Substitutions at a nanobody interface with a Thalassospira TIGR04255 family protein

A helical aspartate set among hydrophobic side chains marks the binding site on this TIGR04255 family protein from Thalassospira. The site extends across loops to strands bearing both acidic and basic residues. The binder is a 125-residue nanobody, numbered sequentially rather than by an antibody scheme. All structures and effects described here are computational predictions for the interface, not measurements.

Target sequence, possibly a single domain: MPLPSKLKEDCIVEALLELRFQSNELPEVIMAKIVDGLGVENFSRQQLPIADVPWTIRQQDPNLKHQPTVVFISENNKVQFKVGPSVLSVHNVGEYAGWENISKVFADAAKLVCTKIQSKIERCGLRYVNIVNPQQHYIENFSDLNVSVVINGNTQNPPLNVNYMLRSDGTAVVVRACSPEFVTPRLPEGSTAFIDIDVSTTDNGHTENSETVVKWLETAHDFEKKEFFKLLPAAAIEKLAVYD

Starting nanobody, the initial running best: QVQLVESGGGVVQPGRSLRLSCAASGSFTVILVMGWYRQAPGKQRELVASIHVFKGTTNYADSVKGRFTISRDNSKNTMYLQMNSLKPEDTAVYYCYAKLFKAIGYGYVELLDYWGQGTQVTVSS

Modelled complex:
Amino acid sequence: MPLPSKLKEDCIVEALLELRFQSNELPEVIMAKIVDGLGVENFSRQQLPIADVPWTIRQQDPNLKHQPTVVFISENNKVQFKVGPSVLSVHNVGEYAGWENISKVFADAAKLVCTKIQSKIERCGLRYVNIVNPQQHYIENFSDLNVSVVINGNTQNPPLNVNYMLRSDGTAVVVRACSPEFVTPRLPEGSTAFIDIDVSTTDNGHTENSETVVKWLETAHDFEKKEFFKLLPAAAIEKLAVYD
Amino acid sequence: QVQLVESGGGVVQPGRSLRLSCAASGSFTVILVMGWYRQAPGKQRELVASIHVFKGTTNYADSVKGRFTISRDNSKNTMYLQMNSLKPEDTAVYYCYAKLFKAIGYGYVELLDYWGQGTQVTVSS
């Protein structure tokens, strides 16, 4: 049976692509090329606190190297670009625009990095963050998800925090499904589960150029979608699914 | 987890000097700002001096300019406040302060404010 094309009530609260790259160009040149290529004249700009740390220090620390120094926020707050000398990420926050729309923005970002900067993409990440509740999604509590934890023959009751990884063909999928009690900051009142699906490249075969990245994005989205729908109960899918 | 531990407080006569120290320990991504605040009985906690760890810029309350000097030992993660020409009005509990940057993934960050336990400085004859 084919997967639904969408849900009548979306669970998605954020979808994002992160591109991590390396370049020998000066950081100010990289930043200028990215910002020019993004076309963010109508976006609000916010400097991020890590910008106060010199690039020479940031680039030597794995925890700082890929931190963006600026964020651009669209007027409707649905799209954000986070930019640094070794990172570009595109975020759809709030109302999900749908894959047809957001994938074009993701593809343009990949082309920008690959063609306007003397760069090598080291890692791509596609992440979907979902929140469910009884009224919109028919998920009364965490136990309604297709997730069971069994220890010594006994099914464990919520609250639960489940994190697991799948690997295939240079790609890793990390799934986190957890009860609201384990999420910081606190989820909206009435939320019953948090589902985070993070798909990333694990080798260079998918990051050779913009075309390979764009091809990987489709595969990554298919992975994300497959893993997400495994977690929804059949009853919820029956009520919510929209098929093409 | 970050801890800030002050030392160097005490009782001194007006016109004398004290040097406060604050040692930072624990795990964190980066300290952006360190500083000293003070609180006298019945008053609100107020900034005395601060230093931006990477820019080196300093900021002083008007009441201490020219008398107090903030400095930092980069190799020891330790901050100092040299307090010269002390006045009875400087009597307070002095608190070490740090603002930290903690990366939480995908460009999201958490700014955290940490405080020491405080050290008493008393200026009296």

1. The binder substitutions p.Phe101Leu and p.Val109Ala, both in CDR3, are predicted to enhance affinity. Leucine keeps the phenylalanine's hydrophobic contacts with target Pro49 and Ile50 but gives up Gln67, while position 109 remains peripheral. The backbone of binder Gly107 gains a hydrogen bond to target Lys82, which may contribute. Both substitutions are carried forward.

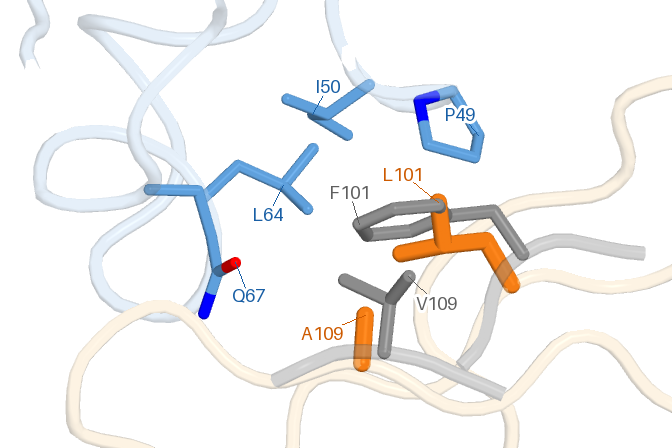
p.Phe101Leu and p.Val109Ala beside target Pro49, Ile50, Leu64 and Gln67, with old side chains gray, new ones orange and target residues blue. Throughout, dashed lines are the polar contacts of just the one model drawn; the text goes by what most predictions agree on, which may be fewer bonds.

2. With p.Val30Phe (CDR1) and p.Phe54Tyr (CDR2) in place, predicted binding is weaker than for the running best. Tyr54 still rests against target Val53, Pro54 and Ile57, gaining no hydrogen bond from its hydroxyl. Phe30 leaves target Val53 for Asp61 and Leu64, and binder Thr29 loses Leu64, perhaps displaced by the ring. The mutant is dropped.

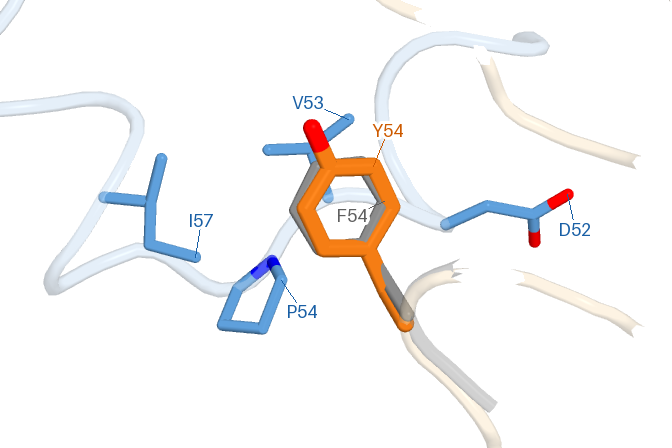
p.Phe54Tyr beside target Asp52, Val53, Pro54 and Ile57.

3. Together, p.Tyr106Arg and p.Tyr108Arg in CDR3 are expected to weaken binding. Tyr106 lies against target Leu16, Glu18, Arg127 and Asp198, hydrogen-bonding to the last. Arg106 forms salt bridges with Glu18 and Asp198, but loses Leu16 and approaches the like charges of target Arg20 and Arg123. Arg108 pairs with target Glu14 but forfeits the tyrosine's packing on Glu14, Lys82 and His91. The salt bridges apparently fail to compensate, and neither substitution is kept.

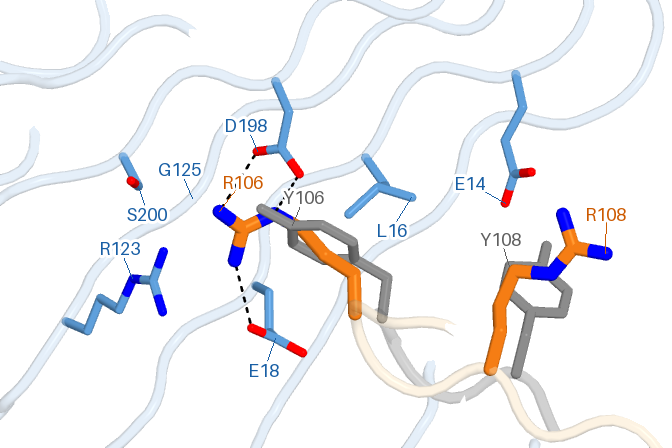
p.Tyr106Arg and p.Tyr108Arg beside target Glu14, Leu16, Glu18, Arg123 and Asp198.

4. Put simply, p.Phe54Met with p.Tyr106Glu makes the binder stick far less tightly in the prediction. No reliable bound arrangement emerges, so new contacts cannot be assigned. The mutant removes aromatic rings from two parts of the interface, and a glutamate near target Glu18 and Asp198 would plausibly be repelled. It is discarded.

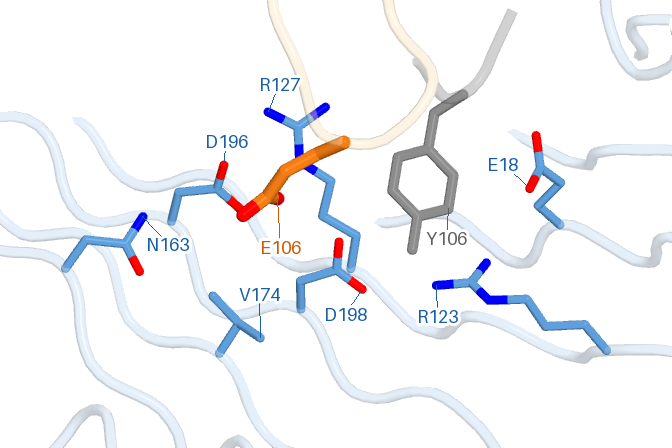
p.Tyr106Glu laid onto the earlier design's pose, beside target Glu18, Arg127, Asp196 and Asp198.

5. For p.Tyr106Phe with p.Glu110Asn, the computed annotation is strongly affinity-reducing. Phe106 preserves the ring's packing but cannot hydrogen-bond to target Asp198, and CDR3 position 110 loses a marginal contact with target Thr184. Binder Lys55, Leu101 and Tyr108 also lose packing, although Phe54 gains some. The missing hydroxyl may matter, but its effect is not isolated. The running best stands.

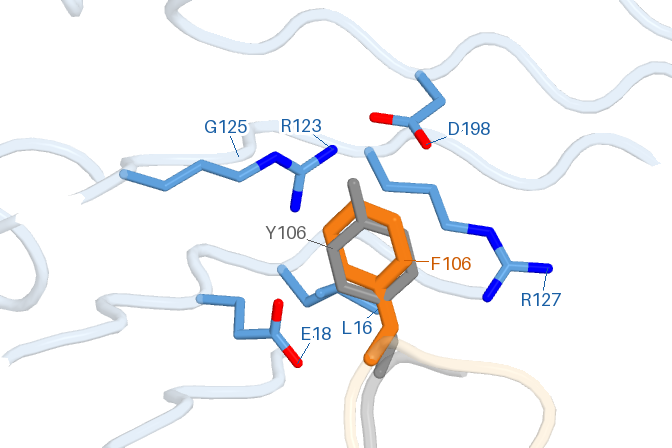
p.Tyr106Phe beside target Leu16, Glu18, Arg127 and Asp198.

6. It would seem that p.Thr29Asn (CDR1) and p.Leu100Ala (CDR3) leave predicted affinity higher. Asn29 lies against target Leu64 as threonine does, and position 100 has no lasting target contact in either form, so local contacts do not explain the gain. A new hydrogen bond from the binder's Tyr108 backbone to target Gln67 suggests a small adjustment of CDR3. This mutant becomes the running best.

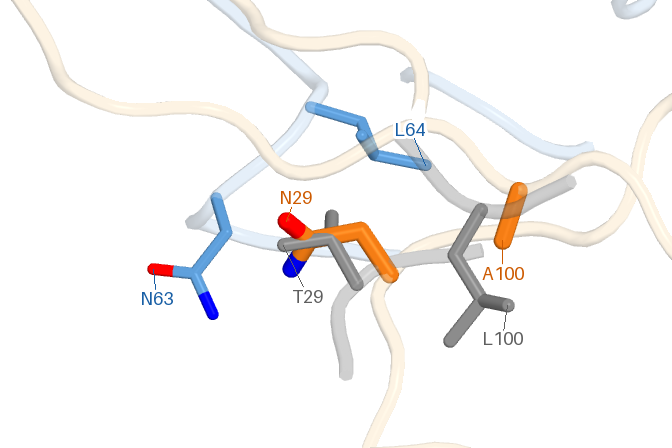
p.Thr29Asn and p.Leu100Ala, shown with target Asn63 and Leu64.

7. The p.Lys55Ser and p.Tyr108Thr substitutions are predicted to reduce affinity. In CDR2, serine loses the lysine's packing and salt bridge with target Asp52. Thr108 only grazes the target, giving up the tyrosine's packing and hydrogen bond at Glu14 and its backbone bond to Gln67. Both side chains are probably too short to reach their acidic partners, and neither is retained.

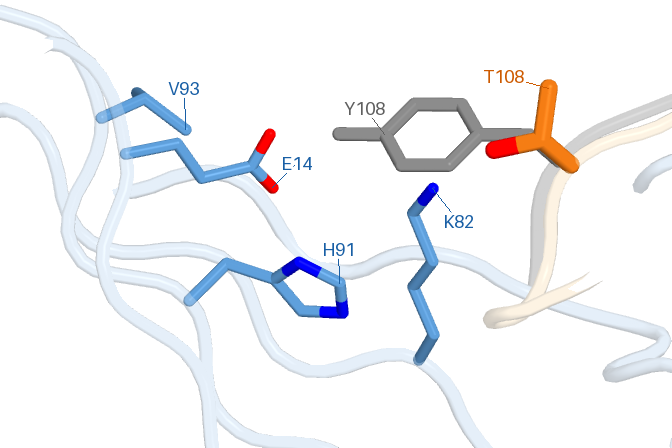
p.Tyr108Thr beside target Glu14, Lys82, His91 and Val93.

8. With p.Phe54Gly and p.Tyr106His in place, modelled binding is much weaker than for the running best. Glycine has no side chain to cover target Val53, Pro54 and Ile57, and binder Asn29 and Val30 lose their packing too. His106 gives up target Leu16 but hydrogen-bonds to Arg123, Arg127 and Asp198. The added polar contacts seem unable to replace the lost hydrophobic surface, and the mutant is set aside.

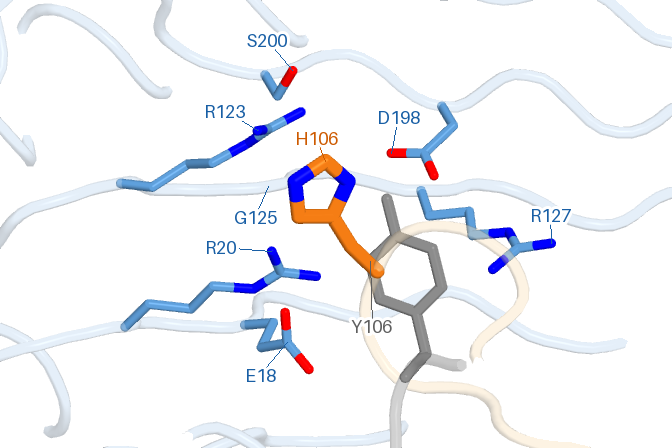
p.Tyr106His beside target Glu18, Arg123, Arg127 and Asp198.

9. The pair p.Leu32Phe (CDR1) and p.Gly107Asp (CDR3) is expected to weaken binding greatly. In the running best, Leu32 skims target Pro49 and Val53, and the Gly107 backbone bonds to target Lys82. The mutant cannot be placed with confidence, leaving the cause unresolved, though crowding or lost glycine flexibility is possible. Neither substitution is kept.

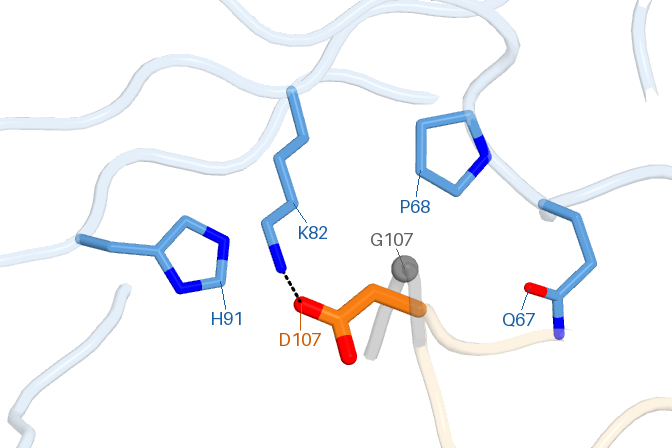
p.Gly107Asp beside target Gln67, Pro68, Lys82 and His91.

10. In plain terms, p.Gly105Arg with p.Gly107Ser gives a far looser predicted hold on the target. Where Gly105 only brushes target Gln67, arginine reaches Asp198 for a salt bridge but sits near target Arg20 and Arg123. Ser107 loses the backbone bond to Lys82, and binder Tyr108 loses its Glu14 and Gln67 interactions. Replacing both glycines may distort CDR3. The running best is unchanged.

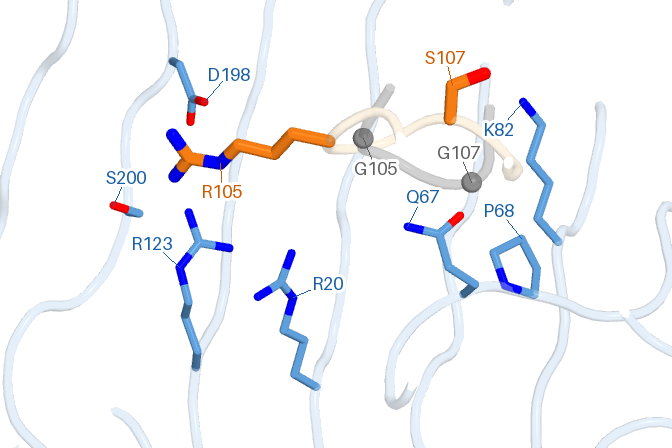
p.Gly105Arg and p.Gly107Ser beside target Arg20, Gln67, Lys82, Arg123 and Asp198.

11. For p.Leu101Phe with p.Tyr106Arg, the computed annotation is affinity-enhancing. The binder shifts on the target, and the restored Phe101 adds target Leu64 to Pro49 and Ile50. Arg106 trades the tyrosine's packing for salt bridges with target Asp196 and Asp198 and a backbone hydrogen bond to Arg20, despite nearby Arg127. Binder Asn29 now hydrogen-bonds to target Asp61, and Tyr108 moves from target Glu14 to Glu18. The contrast with mutants 1 and 3 suggests that the value of Phe101 and Arg106 depends on the pose and neighbouring residues. Both are carried forward.

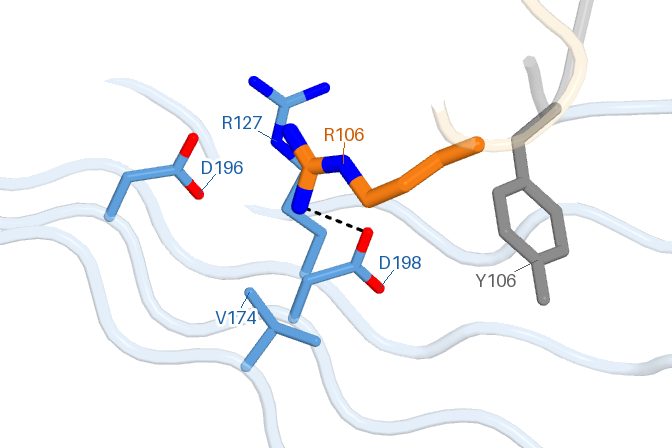
p.Tyr106Arg beside target Arg127, Val174, Asp196 and Asp198, with the old binder laid onto the new pose.

12. It appears that p.Phe101Trp and p.Leu111Arg, both in CDR3, leave predicted affinity much lower. Trp101 keeps target Ile50 and Leu64 but exchanges Pro49 for Gln67, while Arg111 rests on Pro49 as leucine does, with no salt bridge. The pose shifts again: binder Arg106 gains target Glu18, but binder Asn29 loses Asp61 and Leu64, and Val30 loses Val53. Added bulk may pry CDR1 away. The mutant is dropped.

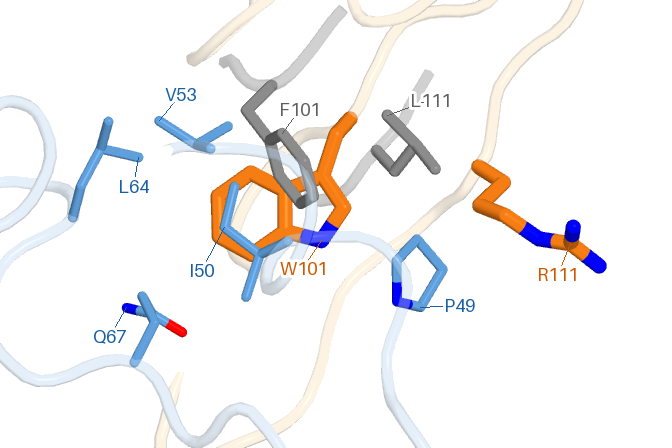
p.Phe101Trp and p.Leu111Arg beside target Pro49, Ile50, Val53, Leu64 and Gln67.

13. The p.Ala103Tyr and p.Gly107His substitutions in CDR3 are predicted to be roughly neutral for affinity. Tyr103 meets target Asn63 as alanine does, and His107, like glycine in this pose, makes only glancing contacts. Binder Tyr108 gains target Gln67 and Pro68, whereas Phe101 loses Leu64, and Arg106 loses both its Arg20 bond and its proximity to Arg127. These changes may cancel, and the running best stays.

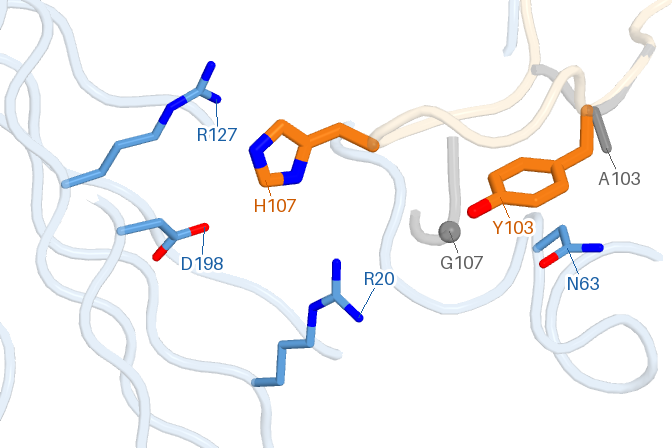
p.Ala103Tyr and p.Gly107His beside target Arg20, Asn63, Arg127 and Asp198, with the old binder laid onto the new pose.

14. With p.Phe101Val and p.Tyr108Trp in place, computed binding is far weaker than for the running best. The smaller valine retains only target Ile50. Trp108, lacking a hydroxyl, leaves target Glu18 for Pro68, Lys82 and His91. Binder Val30, Lys55 and Arg106 also lose contacts, suggesting a wider loosening. Neither substitution is kept.

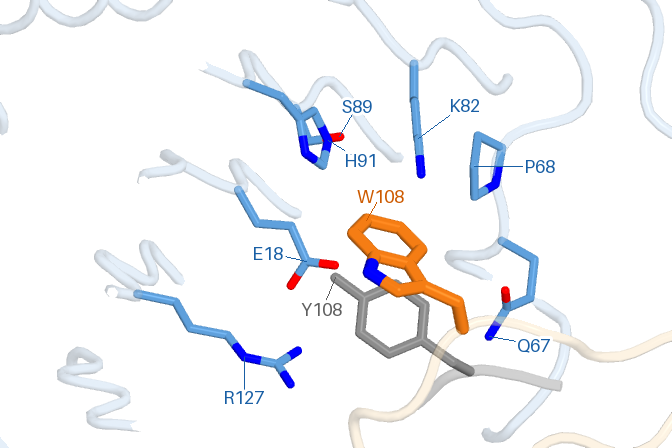
p.Tyr108Trp beside target Glu18, Pro68, Lys82 and His91, with the old binder laid onto the new pose.

Mutant 11 is the best design overall, with a confidently modelled interface and far stronger predicted binding than the start. Its net substitutions are p.Thr29Asn, p.Leu100Ala, p.Tyr106Arg and p.Val109Ala.

Final sequence: QVQLVESGGGVVQPGRSLRLSCAASGSFNVILVMGWYRQAPGKQRELVASIHVFKGTTNYADSVKGRFTISRDNSKNTMYLQMNSLKPEDTAVYYCYAKAFKAIGRGYAELLDYWGQGTQVTVSS

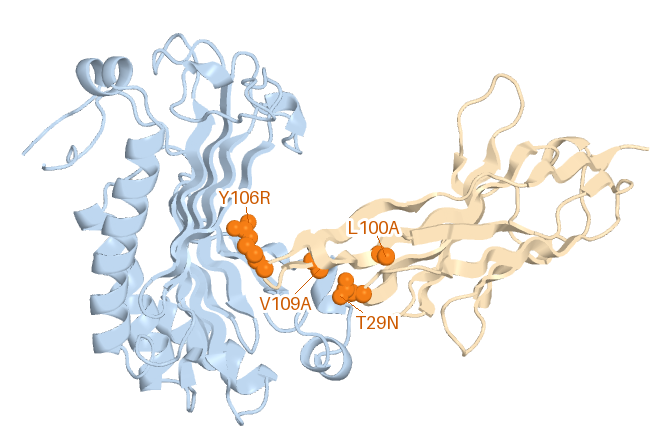
The whole final complex, with the target pale blue, the binder pale orange and side chains that differ from the start as orange spheres.

Because every mutant pairs two substitutions, preferences at single positions are inferences. The predictions favor hydrophobic cover for the target's helical region and adjoining loops: binder Phe54 on Val53, Pro54 and Ile57, and Phe101 on Pro49, Ile50 and Leu64, supported by Val30, Leu32 and Leu111. Leucine also serves at 101 in the earlier pose.

The target's acidic residues call for polar partners that can reach them: binder His52 and Lys55 for Asp52, Asn29 for Asp61, Tyr108 for Glu18 and, in the final pose, Arg106 for Asp196 and Asp198.

The predictions disfavor mutants that replace binder Phe54 or Tyr108, shorten Lys55, put valine or tryptophan at 101, or put glutamate at 106. Bulk at 103 and 107 is tolerated in the final pose without benefit. Extra salt bridges are not enough, particularly when they bring a binder arginine close to target Arg20 and Arg123 while packing is lost.